The binder covers a patch of an Lrp/AsnC family transcriptional regulator from a Candidatus Bathyarchaeota archaeon, where exposed strands lie beside a helical surface. It is a nanobody, numbered sequentially like the target and not by an antibody scheme. All structures and binding effects here come from computation, not experiment.

Target: MLSRQINGYKKGLKMLVILNVFVDQKKGDKVVKELSKLPEIKDIYEVVGECDLIALASVNDMGEFREFLKNKALSIKGVKSAVTMVVSHIYKKDGKTTYE

Starting binder: QVQLVESGGGLVQAGGSLRLSCAASGRTDSNMLFGWFRQAQGKEREFVATILWSIRATYYTNSVKGRFTISRDDATNTVYLQMNSLKPEDTAIYYCAASRWVLLGEPPKPEDIDYWGQGTQVTVSS

A model of the two together, with the target as the first chain:
Amino acid sequence: MLSRQINGYKKGLKMLVILNVFVDQKKGDKVVKELSKLPEIKDIYEVVGECDLIALASVNDMGEFREFLKNKALSIKGVKSAVTMVVSHIYKKDGKTTYE
Amino acid sequence: QVQLVESGGGLVQAGGSLRLSCAASGRTDSNMLFGWFRQAQGKEREFVATILWSIRATYYTNSVKGRFTISRDDATNTVYLQMNSLKPEDTAIYYCAASRWVLLGEPPKPEDIDYWGQGTQVTVSS
Repeated sequence: MLSRQINGYKKGLKMLVILNVFVDQKKGDKVVKELSKLPEIKDIYEVVGECDLIALASVNDMGEFREFLKNKALSIKGVKSAVTMVVSHIYKKDGKTTYE
Repeated sequence: QVQLVESGGGLVQAGGSLRLSCAASGRTDSNMLFGWFRQAQGKEREFVATILWSIRATYYTNSVKGRFTISRDDATNTVYLQMNSLKPEDTAIYYCAASRWVLLGEPPKPEDIDYWGQGTQVTVSS
């Protein structure tokens, strides 16, 4: 049976994290430029609402995410704070259902 | 830079209450995480309670749920920990903590914390 092999592949899956990023006044363009350079960041949106930017990060595990956040993302001049949420499951992506 | 100053610790009998205060000053932000950790002698520093300032979302370690309440005073950047029904196992140094980031739904780890207070001793006698 392939069930044991399937479980082994799940150990290599990326962890996705949504970042609600708050930036200093007038620093949004600079923060976007710096975030865009980070390979962990897959998407960046400037939004209207309580936070300034929403970004999607892809990392291998929680330890890597903590290191990425503290040493890379939060080190960007102009970033005030981040409220983050781990994606537990994707039901639809790019207009396509990921559930069979 | 953020400075955190705790007060309100002391000696209390089991079943009693204490209220800890943490005055935050410096460059604070409404989306920072504030909270309390504690360290009993010979043990690692452990999470107790947190509040995300802007939405007043609170989170508690299981052993204090129903007994401790974290809250804030909007005008003064002060965070409180009301500790009721105290037990000897609550004896520890209590540290105020703040971080520029939070992972919603997860307890914070000590390595996630950007700023620490000096700590205040709470001793619960039997």

Each round alters the reference, the best design so far. Swapped residues belong to the binder, and the residues they touch belong to the target.

## Round 1

N31 in CDR1 touches F22. In CDR3, L104 lies against V83 and M85 and pairs its backbone with T84, while K109 sits by the like-charged R66. What does N31->L + L104->P + K109->L do?

It is predicted to weaken binding. L31 leaves F22, and L109 stays against R66. P104 loses the backbone hydrogen bond, a likely cost, since proline has no amide hydrogen to donate.

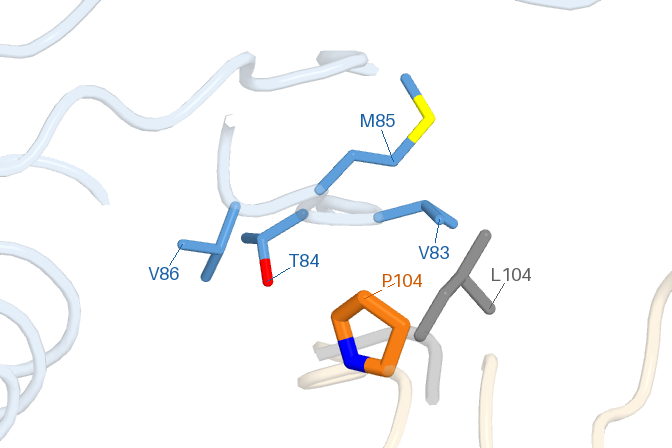
L104->P beside target V83 to V86, with the old side chain gray, the new one orange and the target blue. In every panel, a dashed line is a polar contact in that particular model; the description keeps to bonds found in a majority of the models.

## Round 2

R100 in CDR3 hydrogen-bonds to the backbones of L74, V79 and A82, and L104 pairs with T84. How does R100->G + L104->P fare?

This is a far poorer predicted binder, with no reliable placement on the target. Flexible glycine and proline together may undo the loop's pairing with the target strand.

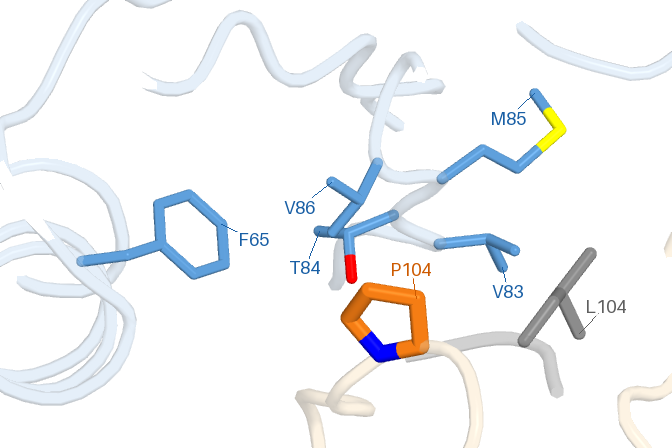
L104->P with target F65 and V83 to V86.

## Round 3

R27 in CDR1 forms a salt bridge with D24, L52 in CDR2 touches V83, and R100 reaches L74 and V79. What follows from R27->Y + L52->V + R100->V?

Predicted binding weakens. Y27 turns to K80, V52 loses V83, and binder D29 releases K80 and S81. V100 still pairs with A82 but cannot replace arginine's side-chain hydrogen bonds, one plausible cause among several.

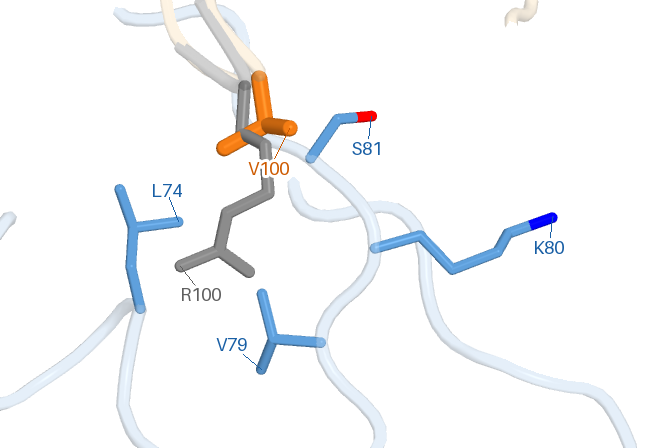
R100->V with target L74, V79, K80 and S81.

## Round 4

Neither S30 in CDR1 nor E106 in CDR3 has a steady target contact. What about S30->D + E106->F?

The pair is predicted to strengthen binding and becomes the reference. D30 makes no steady contact, and binder D29 loses its salt bridge to K80. F106 settles against M62 and V86, so covering this hydrophobic patch is the likely gain, though neither swap is tested alone.

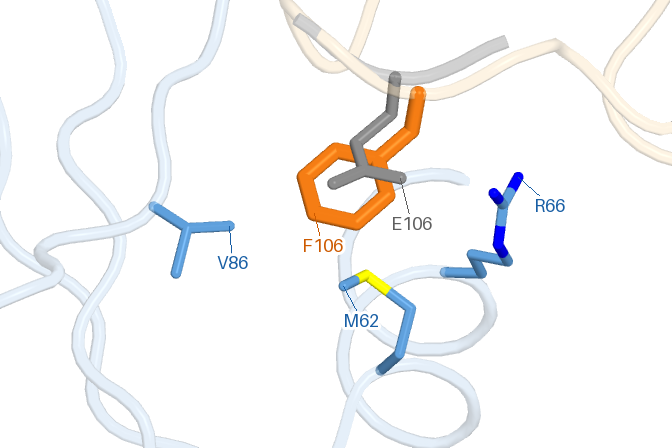
E106->F with target M62, R66 and V86.

## Round 5

D29 grazes K80 and S81, N31 touches F22, and W101 in CDR3 lies against R66, L69, K70, L74 and A82. How does D29->Y + N31->E + W101->F compare?

It is a poorer predicted binder. Y29 meets K80, E31 keeps F22, and F101 retains all but R66. Binder L103 shifts from T84 and V86 toward F65 and R66. These contacts single out no cause.

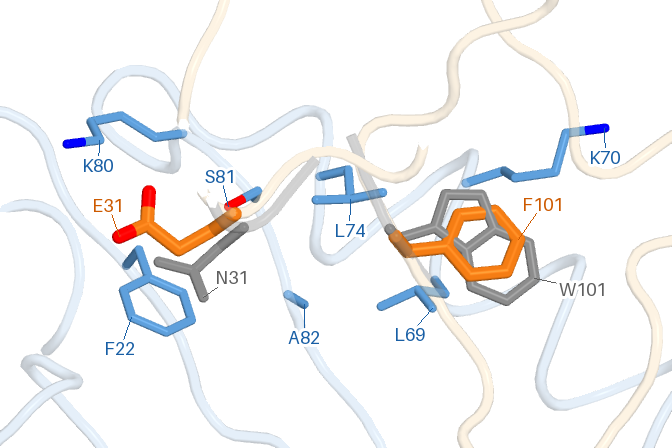
W101->F and N31->E with target F22, L69, K70, L74 and K80 to A82.

## Round 6

L52 and L104 both touch V83, L104 also meets M85 and T84, and P107 in CDR3 grazes R66. What comes of L52->I + L104->Y + P107->V?

Binding is predicted to weaken sharply. Y104 keeps M85 and the backbone pairing, and V107 still grazes R66, but neither I52 nor Y104 holds V83. Leucine's shape may suit that valine, and losing proline may also loosen the loop.

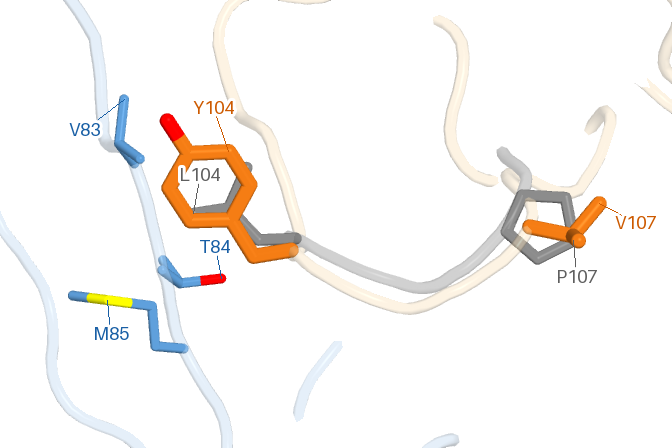
L104->Y and P107->V with target V83, T84 and M85.

## Round 7

R27 bridges to D24, and R100 bonds to the L74 and V79 backbones. What is the effect of R27->D + R100->M?

The result is a poorer predicted binder. D27 loses D24 and could repel it, although binder D29 regains K80. M100 rests against K80 and keeps the A82 pairing, but its length apparently cannot substitute for arginine's hydrogen-bond donors.

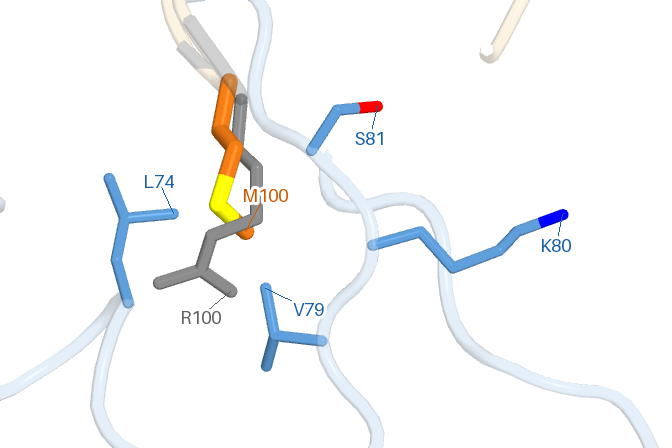
R100->M with target L74, V79, K80 and S81.

## Round 8

R27 pairs with D24, L103 in CDR3 touches M62, T84, M85 and V86, and P107 skims R66. Where does R27->K + L103->I + P107->L lead?

Predicted binding is about unchanged, and the reference stays. K27 preserves the salt bridge, and L107 still skims R66. I103 keeps M62 while exchanging the strand for helical F65 and R66, perhaps an even trade.

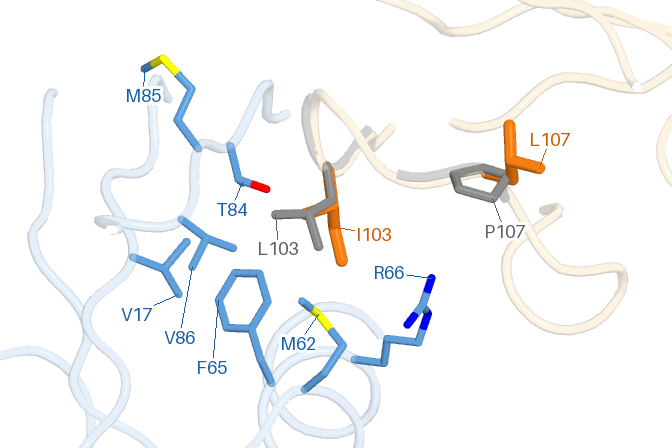
L103->I and P107->L with target V17, M62, F65, R66 and T84 to V86.

## Round 9

F106 covers M62 and V86, and D112 in CDR3 forms a salt bridge with R66. What happens with F106->Y + D112->A?

This is a much poorer predicted binder. Y106 keeps both contacts, whereas A112 loses R66. Depriving that arginine of its acidic partner is the likelier cause.

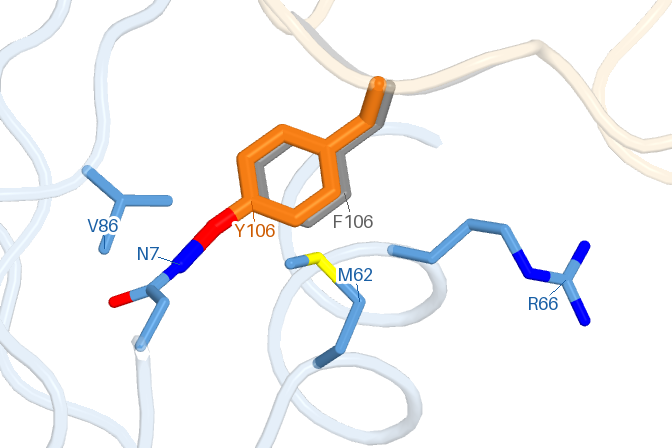
F106->Y with target N7, M62, R66 and V86.

## Round 10

R27 bridges to D24, and F106 rests on M62 and V86. How does R27->N + F106->Y turn out?

Predicted binding holds about level, leaving the reference in place. N27 loses D24, while Y106 keeps its contacts and adds I6. Unless these effects cancel, the D24 bridge is dispensable and tyrosine is tolerated, pointing to D112->A as the trouble in round 9.

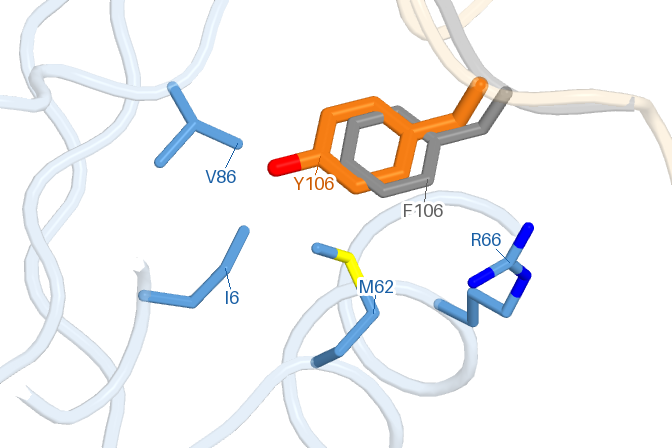
F106->Y with target I6, M62, R66 and V86.

## Round 11

D29 brushes K80 and S81, while K109 and D112 both meet R66. What does D29->H + K109->Y + D112->Y bring?

It is predicted to weaken binding. H29 engages F22, K80 and S81, and both tyrosines touch R66, with Y112 also reaching L69. The added packing seemingly cannot repay the lost salt bridge. Binder E111 also loses its hydrogen bond to K70, and binder L103 leaves V86.

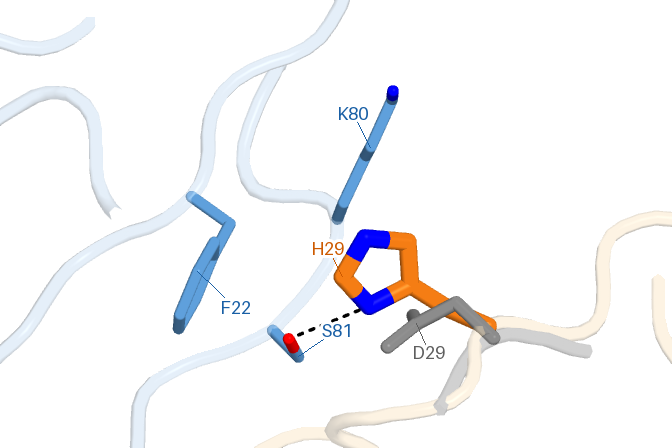
D29->H with target F22, K80 and S81.

## Round 12

F34 in CDR1 has no steady target contact, and L103 touches M62 and T84 to V86. What results from F34->Y + L103->I?

This better predicted binder becomes the reference. Y34 stays off the target, I103 meets M62, F65 and R66, and binder W101 loses A82. Isoleucine may suit the helix, but it makes the same contacts in round 8 without a net gain, so Y34 could be helping indirectly.

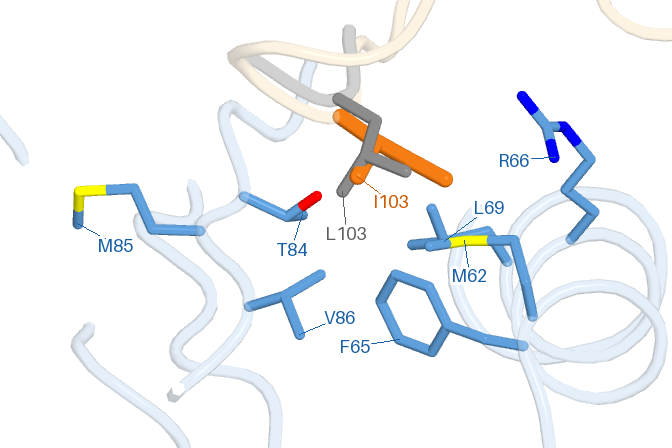
L103->I with target M62, F65, R66, L69 and T84 to V86.

## Round 13

D29 now hydrogen-bonds to S81, W101 touches R66, L69 and L74, and K109 remains near R66. How does D29->S + W101->F + K109->L fare?

The trio is predicted to strengthen binding and is carried forward. S29 only brushes K80 and S81, but binder N31 gains a hydrogen bond to S81. F101 touches L69, K70, L74 and A82, and binder I103 gains L69. The smaller ring may fit better beside I103, while L109 contacts R66 without repelling it. Both swaps also appear in earlier setbacks, so context seems to matter.

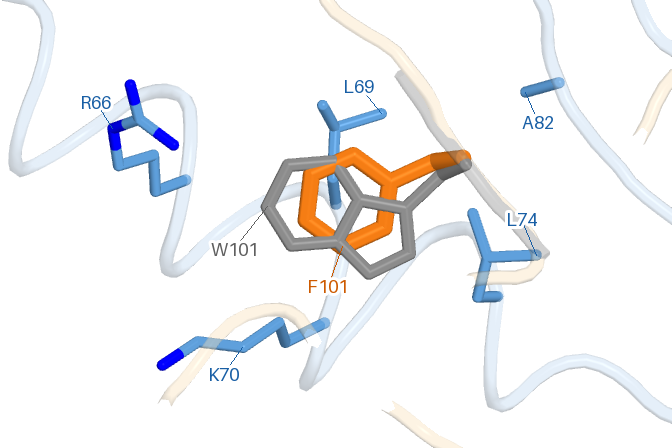
W101->F with target R66, L69, K70, L74 and A82.

## Round 14

R27 and D112 form salt bridges with D24 and R66, respectively. What follows from R27->Y + D112->G?

Predicted binding weakens. Y27 hydrogen-bonds to D24 and touches K80, but G112 loses R66, and binder F101 leaves K70. Given round 10, the missing aspartate probably matters more than the missing arginine.

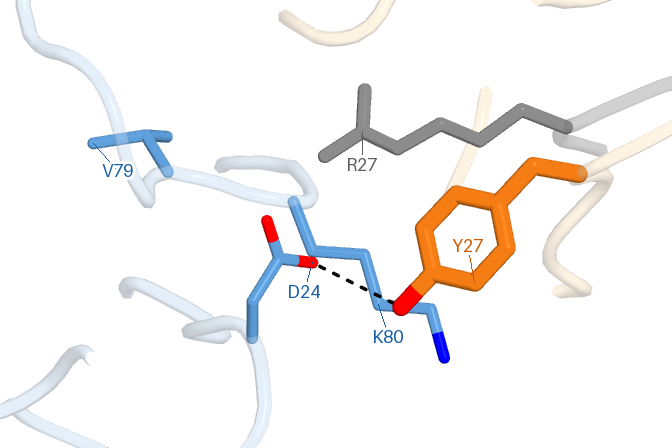
R27->Y with target D24, V79 and K80.

## Round 15

R100 bonds to L74, V79 and A82 and touches S81, while F106 covers M62 and V86. What about R100->I + F106->L?

This is a far poorer predicted binder. I100 keeps the packing and A82 pairing but loses the side-chain hydrogen bonds. L106 reaches only M62, and the binder's I103 and P107 release M62 and R66, respectively. Both swaps probably loosen CDR3's grip.

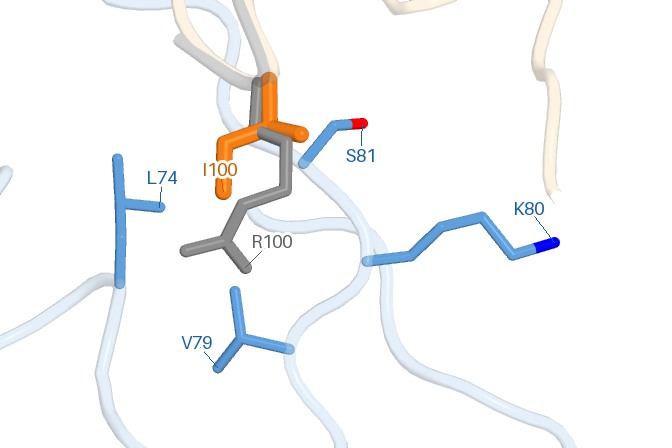
R100->I with target L74, V79, K80 and S81.

## Round 16

N31 contacts F22 and S81, I103 lies against M62, F65, R66 and L69, and F106 covers M62 and V86. What does N31->L + I103->K + F106->Y do?

Predicted binding weakens greatly, and no dependable bound arrangement emerges. Lysine is the leading suspect, since it would put a positive charge on a hydrophobic patch beside R66, though L31 may contribute.

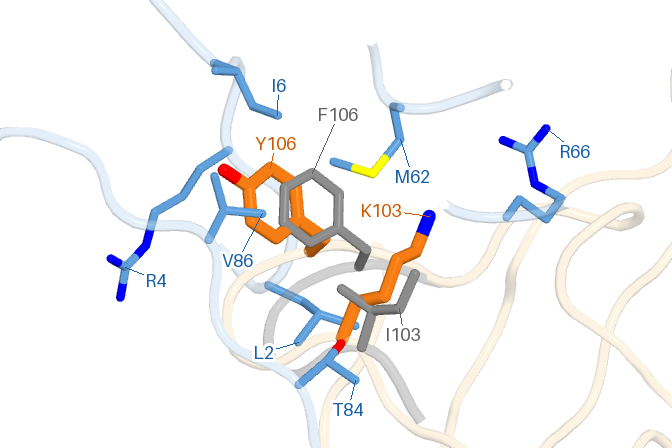
I103->K and F106->Y with target L2, R4, I6, M62, R66, T84 and V86.

## What this target favors

The best design comes from round 13 and is a far better predicted binder than the start. It carries D29->S + S30->D + F34->Y + W101->F + L103->I + E106->F + K109->L.

Final binder: QVQLVESGGGLVQAGGSLRLSCAASGRTSDNMLYGWFRQAQGKEREFVATILWSIRATYYTNSVKGRFTISRDDATNTVYLQMNSLKPEDTAIYYCAASRFVILGFPPLPEDIDYWGQGTQVTVSS

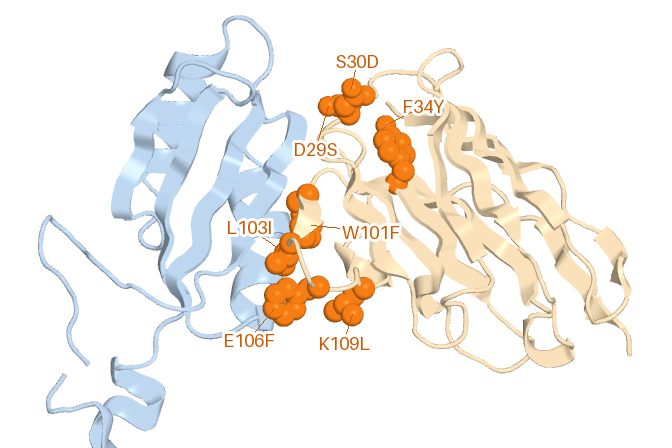
The final complex, with the target pale blue, the binder pale orange and changed side chains as orange spheres.

The predictions favor a CDR3 whose backbone pairs with target A82 and T84 through binder positions 100, 102 and 104. They favor arginine at 100 to hydrogen-bond with the target's L74 and V79 backbones, and leucines at 52 and 104 against target V83.

The target's hydrophobic surface suits an aromatic ring at binder 101, a branched hydrophobic residue at 103, and phenylalanine or tyrosine at 106. Target R66 is best met by aspartate at 112, with uncharged leucine at 109. In CDR1, the best design keeps N31 against target F22 and S81, while position 27 appears more forgiving.

Although swaps are only tested in groups, the predictions argue against proline at 104, lysine at 103, and replacing binder R100 or D112.